# A nanobody against a polymerase beta nucleotidyltransferase domain

The nanobody covered a largely hydrophobic surface formed by the target's N-terminal end, one face of a helix and a strand near its C-terminus, with charged residues around the rim. The target was a polymerase beta nucleotidyltransferase domain-containing protein from the bacterial candidate phyla.

Target sequence: MAKMPQRSNVRKISLFGSRLHGDFSDTSDIDLLLELAEPVGYFELVRMQDYFEESLGEKVDLVEPEALSKYFRSQVLAEAEPIYEG

Starting nanobody: QVQLVESGGGLVQAGGSLRLSCAASERDLGLYTLGWFRQAPGKEREFVAAIQWLTGKTDYADSVKGRFTISRDNNKNTISLQMNSLKPEDTAVYYCAAEELGPTERDEGEYDHWGQGTQVTVSS

Backbone model:
Amino acid sequence: MAKMPQRSNVRKISLFGSRLHGDFSDTSDIDLLLELAEPVGYFELVRMQDYFEESLGEKVDLVEPEALSKYFRSQVLAEAEPIYEG
Amino acid sequence: QVQLVESGGGLVQAGGSLRLSCAASERDLGLYTLGWFRQAPGKEREFVAAIQWLTGKTDYADSVKGRFTISRDNNKNTISLQMNSLKPEDTAVYYCAAEELGPTERDEGEYDHWGQGTQVTVSS
């Protein structure tokens, strides 16, 4: 991942969603919460998501906290498990 | 940044087994790939095995496949290398290495962090 798009902009990545419950061998997406120092456009987000899918070999749903509904954001942030800090 | 400390090296007879461990200081290893490299006297350092922390995906050098097994312990932030059916040519200093934000890689140049190494000596 030394060549991840926007690498210097990434502050933190966390796992959330179904994979938090230990649902290994599941074909469900890996849900990653992406915290950036500066926001990026949709095209860059897609490039980052493609990079994670290629690197991890599994389908990835990459989500910024700001894209979460304000009604669920606090819960997702409280439950997410950090897997990388920049 | 992550710090790596190897342990478990030693002297073993050919045909024997050893288990190496590498402790990582970083708590958030999810996007790290960790691996083992080795260097025999007078030779270049070579890839042995790697594991991607989040997915558990592994890769092995052809020379060790079927004899060595890399594994991780989520609770202790460690990886291990179980080395079975050891041969004199496995004699080397074994290094733990880590790459931030990367897939499994065989190229040592892709790894950003390295341990001090642990000596494995296999006698005939």

All structures and binding outcomes here came from computation, not experiment. Numbering runs sequentially along each chain rather than by an antibody scheme. Each step made swaps in the nanobody and was compared with the best design so far.

## CDR2 and CDR3 along the target's helix

The first step changed glutamine 52 to asparagine and threonine 55 to alanine. Gln52 had hydrogen-bonded to the backbone of target Ser55 and rested on Leu56, while Thr55 grazed target Leu56 and Glu58. The pair was expected to hurt. No reliable binding arrangement emerged, perhaps because the shorter side chains could not reach the helix.

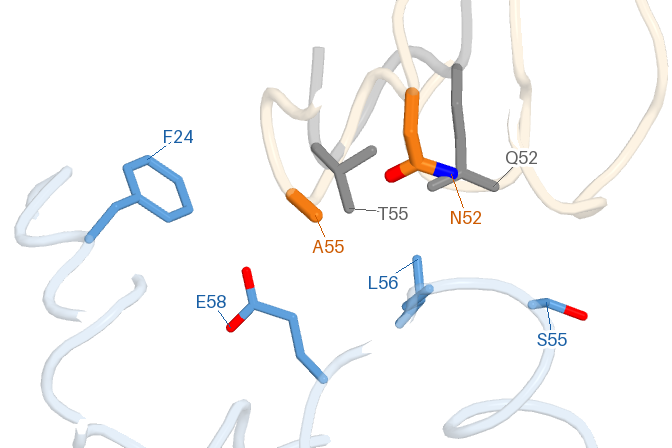
Glutamine 52 to asparagine and threonine 55 to alanine near target Ser55, Leu56 and Glu58, with old side chains gray, new ones orange and target residues blue. Only one of the repeated predictions is pictured each time, with dashes for its possible hydrogen bonds; the description keeps to bonds found in a majority of the models.

Next came threonine 55 to histidine and leucine 101 to tyrosine. Leu101 had lain against target Met1, its backbone hydrogen-bonded to target Tyr51. Predicted affinity decreased. The model could not place the binder with confidence, and either ring may have been too bulky.

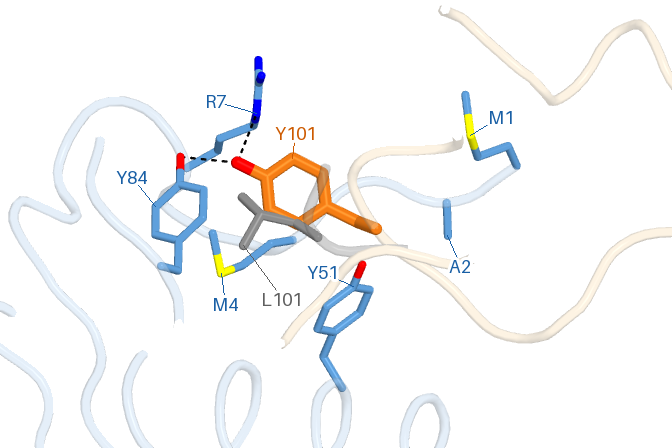
Leucine 101 to tyrosine, with target Met1, Met4, Arg7, Tyr51 and Tyr84.

The same positions were then changed differently, threonine 55 to valine and leucine 101 to valine. This was predicted to stabilize the complex, and both swaps were kept. Val55 settled against target Leu56 and Glu58, and Val101 against target Met4, Tyr51 and Tyr84. The binder's Pro103 picked up target Met1, although its Gln52 lost the backbone hydrogen bond. Compact, nonpolar side chains plausibly suited both greasy patches.

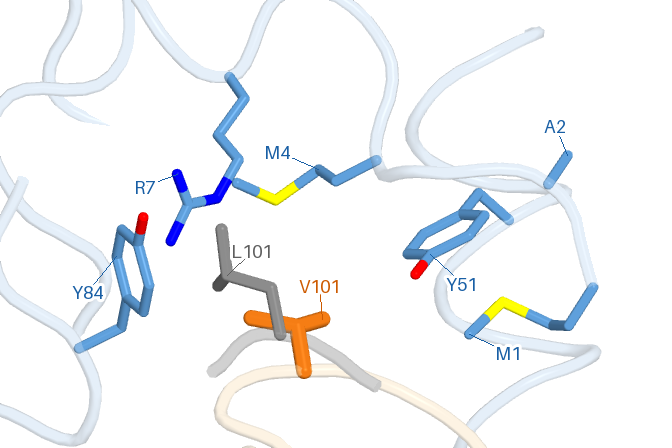
Leucine 101 to valine, with target Met1, Met4, Tyr51 and Tyr84.

## Loop residues beside the contact surface

Tyrosine 32 to methionine and threonine 104 to valine altered residues with no lasting hold on the target. The result was a predicted gain, and both were carried forward. Neither new side chain made steady contact either, so the contacts did not explain it.

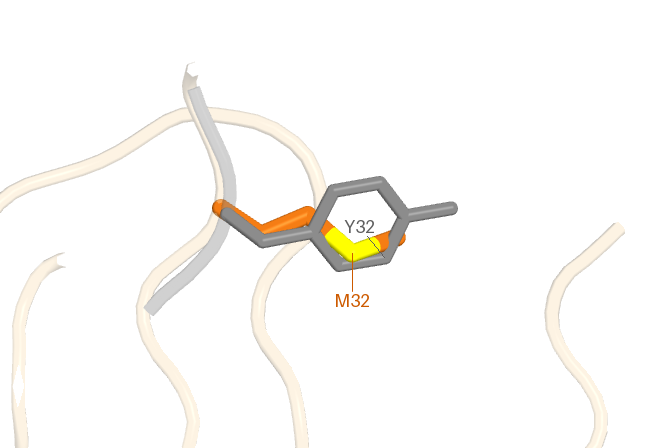
Tyrosine 32 to methionine, with no target residue near enough to draw.

## CDR3 and the target's N-terminal end

Glutamate 100 to phenylalanine was paired with tyrosine 111 to arginine. Glu100 had formed a salt bridge with target Arg7, whereas Tyr111 had no regular partner. Predicted affinity fell sharply, and the binder's placement became uncertain. Losing the bridge while adding positive charge may have been responsible.

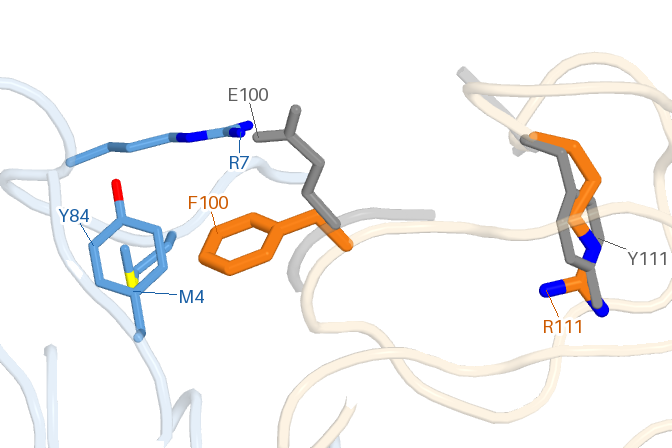
Glutamate 100 to phenylalanine and tyrosine 111 to arginine, with target Met4, Arg7 and Tyr84.

Valine 101 to leucine restored the original residue where valine had touched target Met4, Tyr51 and Tyr84. This was expected to hurt, so valine stayed. Leucine met target Met4, Arg7 and Tyr84 but left Tyr51, whose hydrogen bond passed to the backbone of binder Gly102. This single swap suggested that the shorter side chain seated the loop better.

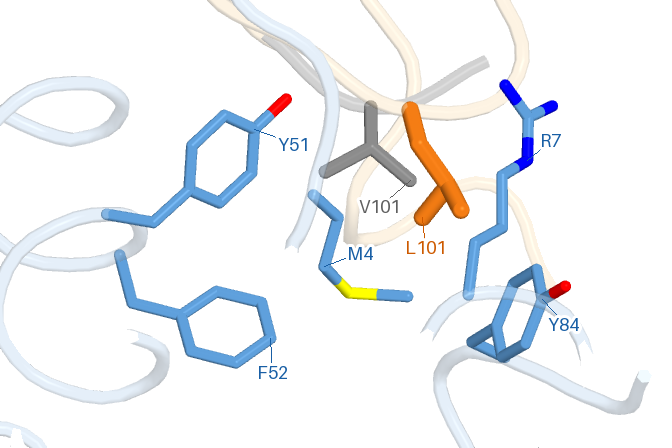
Valine 101 to leucine, with target Met4, Arg7, Tyr51 and Tyr84.

## CDR1 and CDR2 at the strand and helix

Glycine 30 to methionine came with valine 55 to phenylalanine. Gly30 had shared a backbone-to-backbone hydrogen bond with target Ile83, and Val55 had leaned on target Leu56. A large predicted loss followed. No dependable model of the complex resulted, possibly because one or both sites lacked room.

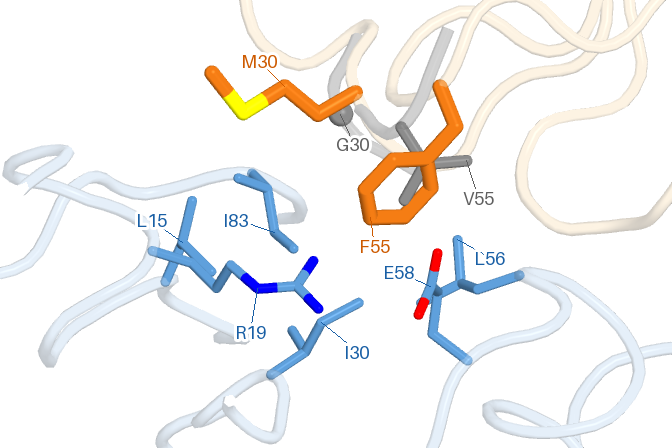
Glycine 30 to methionine and valine 55 to phenylalanine, with target Leu56, Glu58 and Ile83.

## The charged rim and tip of CDR3

Glutamate 100 to histidine and aspartate 112 to tyrosine replaced the salt-bridge partners of target Arg7 and Lys3, respectively. The pair was predicted to destabilize the complex greatly. His100 only brushed Arg7, Tyr112 lay on target Met1, and binder Asp28 slipped off target Pro82 and Ile83. The new nonpolar contact apparently could not offset the lost charge pairing and the shift in CDR1.

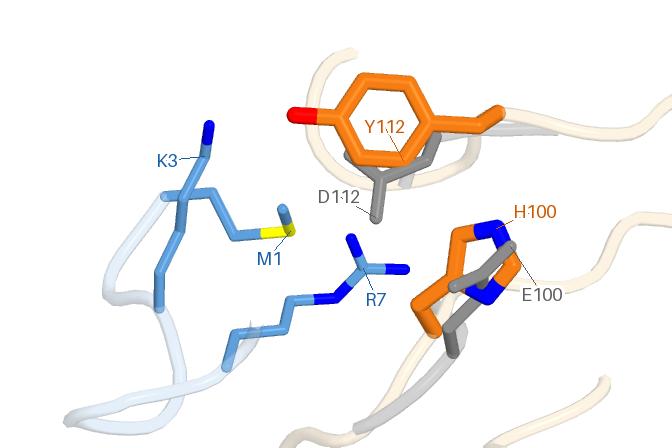
Glutamate 100 to histidine and aspartate 112 to tyrosine, with target Met1, Lys3 and Arg7.

Glycine 109 to phenylalanine, at a position without steady contact, accompanied aspartate 112 to serine, at the bridge to target Lys3. Predicted affinity was essentially unchanged, and neither swap was kept. Neither new residue engaged the target consistently.

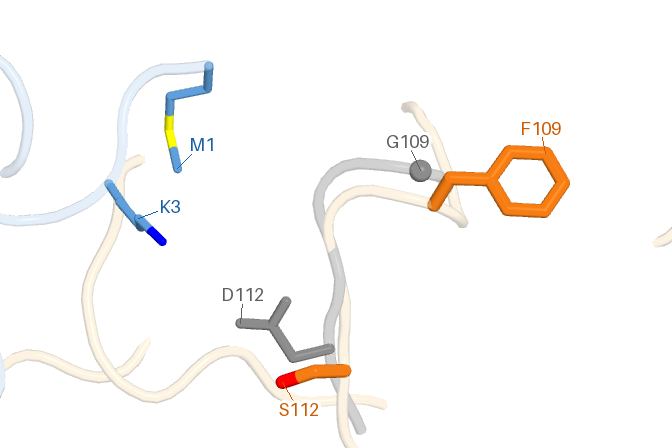
Glycine 109 to phenylalanine and aspartate 112 to serine, with target Met1 and Lys3.

Aspartate 112 to serine was then tried alone. Again the prediction hardly moved, and aspartate remained. Serine found no partner, so the bridge to target Lys3 seemed dispensable, as salt bridges exposed to water often are.

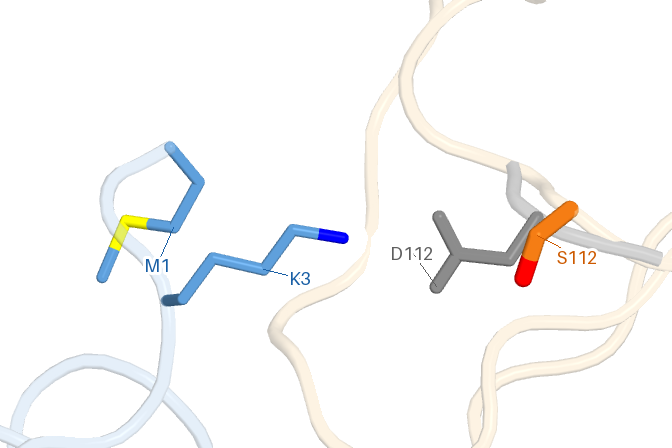
Aspartate 112 to serine, with target Met1 and Lys3.

The following step combined glycine 102 to aspartate with aspartate 112 to phenylalanine. Gly102 had skimmed target Tyr51 and Ser55, while Asp112 paired with target Lys3. Together they were expected to hurt badly. The model gave no trustworthy arrangement. Since the bridge had seemed expendable, likelier causes were a charge crowded against the helix or a bulky ring at 112.

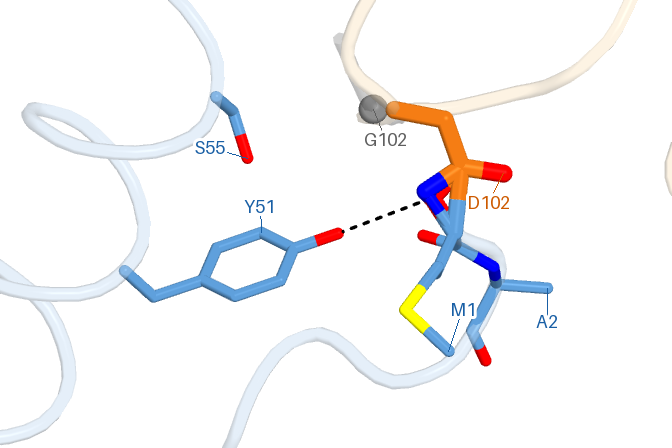
Glycine 102 to aspartate, with target Met1, Tyr51 and Ser55.

## The hydrophobic middle and the strand edge

Leucine 54 to tryptophan enlarged a side chain that had rested on target Leu56. Predicted affinity dropped steeply. The binder could no longer be positioned reliably, suggesting that the broad indole did not fit where leucine had.

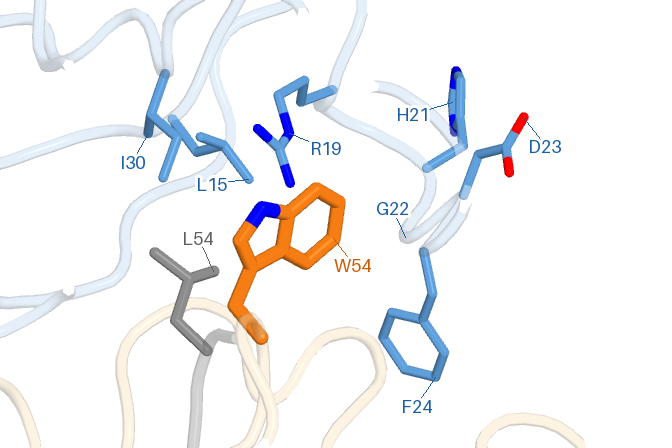
Leucine 54 to tryptophan, with target Leu15, Arg19, Phe24 and Ile30.

Glycine 30 to phenylalanine and valine 101 to tryptophan acted on the backbone link to target Ile83 and the contact with target Met4, Tyr51 and Tyr84. They brought a large predicted loss. Trp101 spread across target Met4, Arg7, Ile13, Phe52 and Tyr84, keeping its backbone bond to Tyr51. Phe30 touched Ile83 but lost the hydrogen bond, and binder Asp28 moved away from the strand. The added bulk probably displaced CDR1, despite the wider contact.

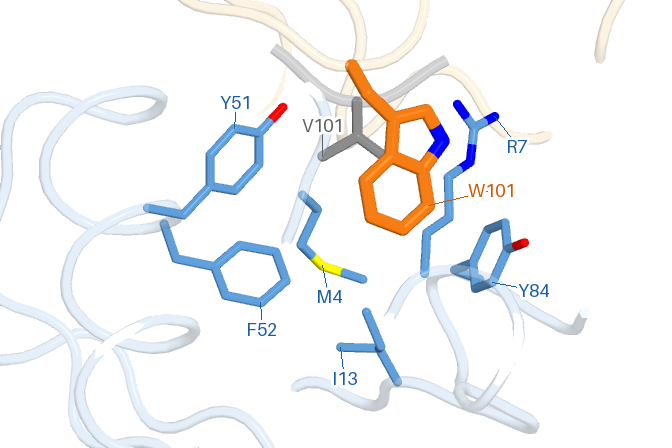
Valine 101 to tryptophan, with target Met4, Arg7, Ile13, Tyr51, Phe52 and Tyr84.

Arginine 27 to proline and leucine 29 to arginine changed residues that had lightly touched target Glu85 and Ile83, respectively. The step was predicted to destabilize the complex. Pro27 made no steady contact, and Arg29 still only grazed Ile83. These small differences explained little, though proline may have altered the loop's shape.

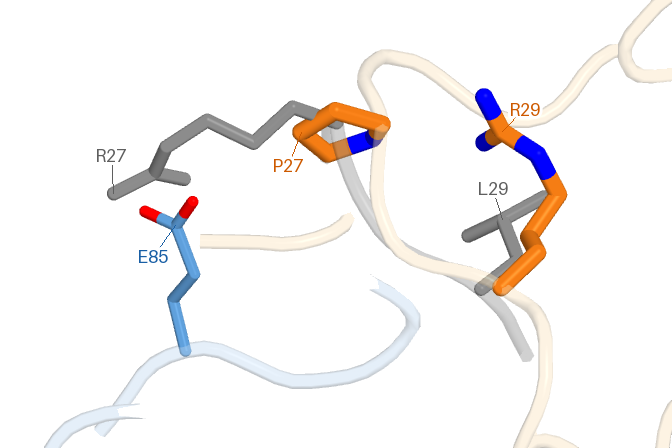
Arginine 27 to proline and leucine 29 to arginine, with target Glu85.

Glycine 30 to proline returned to the backbone pairing with target Ile83. Predicted affinity decreased. Proline lay against Ile83 without the hydrogen bond, and binder Asp28 lost target Pro82. Proline has no amide hydrogen and restricts the backbone, so it probably could not pair with the strand as glycine had.

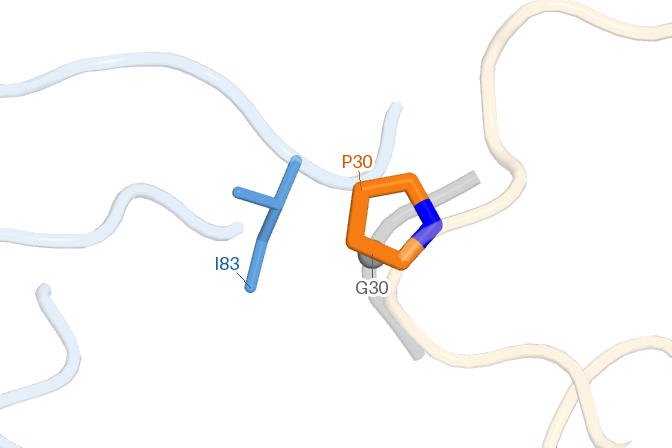
Glycine 30 to proline, with target Ile83.

## Contacts across the three loops

Valine 55 to methionine and aspartate 112 to tyrosine replaced residues touching target Leu56 and Lys3, respectively. The predicted loss was severe, and the binding arrangement was left unresolved. Both positions had accompanied earlier losses when given larger side chains, but their effects could not be separated.

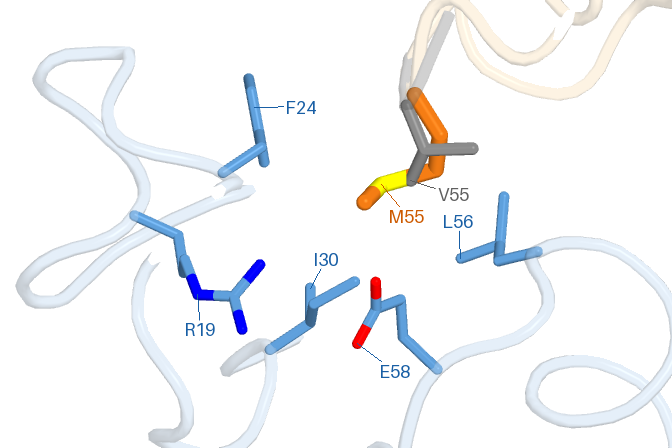
Valine 55 to methionine, with target Phe24, Leu56 and Glu58.

Leucine 31 to alanine was joined by glycine 102 to isoleucine. Leu31 had nestled against target Ile83 and Tyr84, and Gly102 had sat just off target Tyr51 and Ser55. This was expected to hurt greatly. No convincing complex was modelled; alanine may have left a cavity, or isoleucine may have crowded the helix.

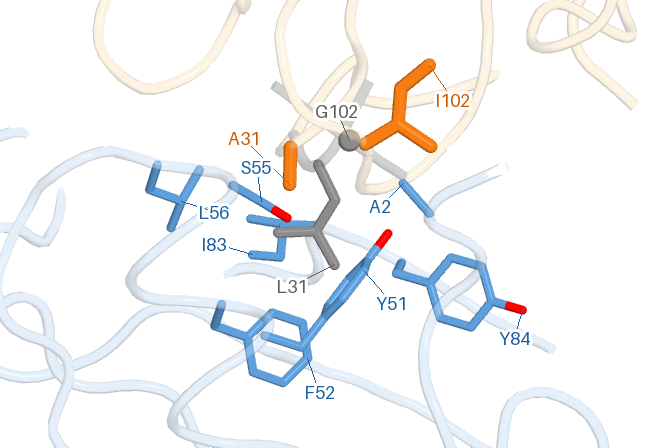
Leucine 31 to alanine and glycine 102 to isoleucine, with target Tyr51, Ser55, Ile83 and Tyr84.

Aspartate 28 to isoleucine changed a residue that had touched target Pro82 and Ile83 while sitting near the like charge of target Glu85. Predicted affinity increased greatly, and the swap was kept. Ile28 itself made no steady contact. Instead, binder Leu29 settled onto target Ile83 and Tyr84, and binder Leu31 added a backbone hydrogen bond with Ile83, although Val101 let go of target Tyr51. Removing the repulsion probably helped CDR1 lie closer along the strand.

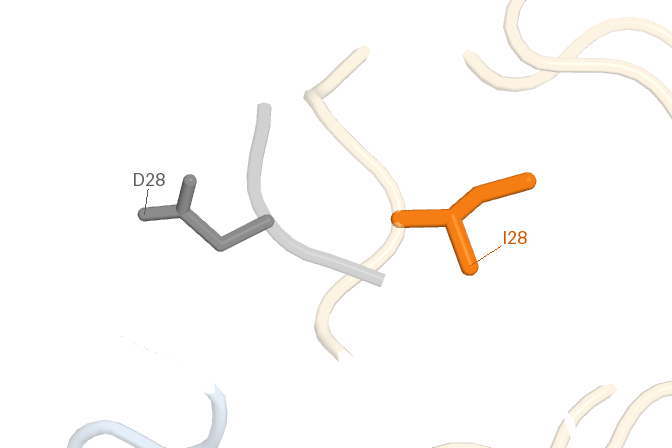
Aspartate 28 to isoleucine, with the old binder laid onto the new pose and no target residue near enough to draw.

## What this surface wanted

The best design overall carried aspartate 28 to isoleucine, tyrosine 32 to methionine, threonine 55 to valine, leucine 101 to valine and threonine 104 to valine. Its interface was modelled with confidence, and it showed a large predicted gain over the start.

Final nanobody: QVQLVESGGGLVQAGGSLRLSCAASERILGLMTLGWFRQAPGKEREFVAAIQWLVGKTDYADSVKGRFTISRDNNKNTISLQMNSLKPEDTAVYYCAAEEVGPVERDEGEYDHWGQGTQVTVSS

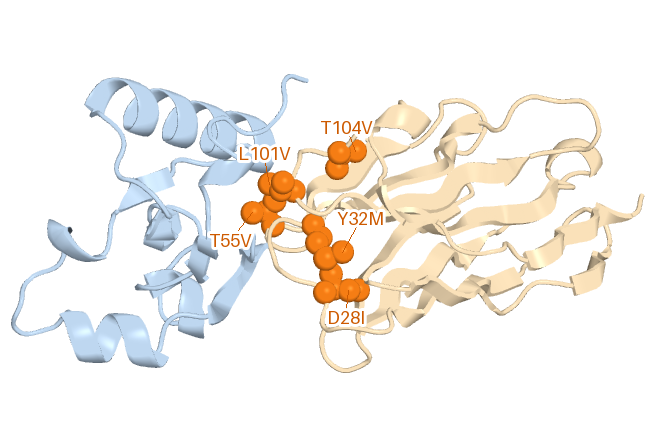
The whole final complex, with the target pale blue, the binder pale orange and side chains that differ from the start as orange spheres.

The predictions favored a CDR1 that paired with the target's strand, with Gly30 and Leu31 both hydrogen-bonded to the backbone of target Ile83. Leucines at binder positions 29 and 31 covered target Ile83 and Tyr84, and Leu31 also reached target Ile13, Phe52 and Leu56.

Elsewhere they favored modest, mostly nonpolar side chains. Binder Gln52, Leu54 and Val55 gathered around target Leu56, Val101 fitted against target Met4 and Tyr84, and Pro103 lay on target Met1 and Ser55. Binder Glu105 added a hydrogen bond to the backbone of target Met1.

The clearest things to avoid were a negative charge at binder position 28, proline at 30, tryptophan at 54 and, compared with valine, leucine at 101. Bulk at 30, 55 or 101, or replacing Gly102 or Glu100, also accompanied predicted losses, though only in paired swaps. The salt bridge from Asp112 appeared optional, and that from Glu100 was not among the final contacts. Above all, the predictions favored backbone pairing and a snug hydrophobic fit over larger side chains.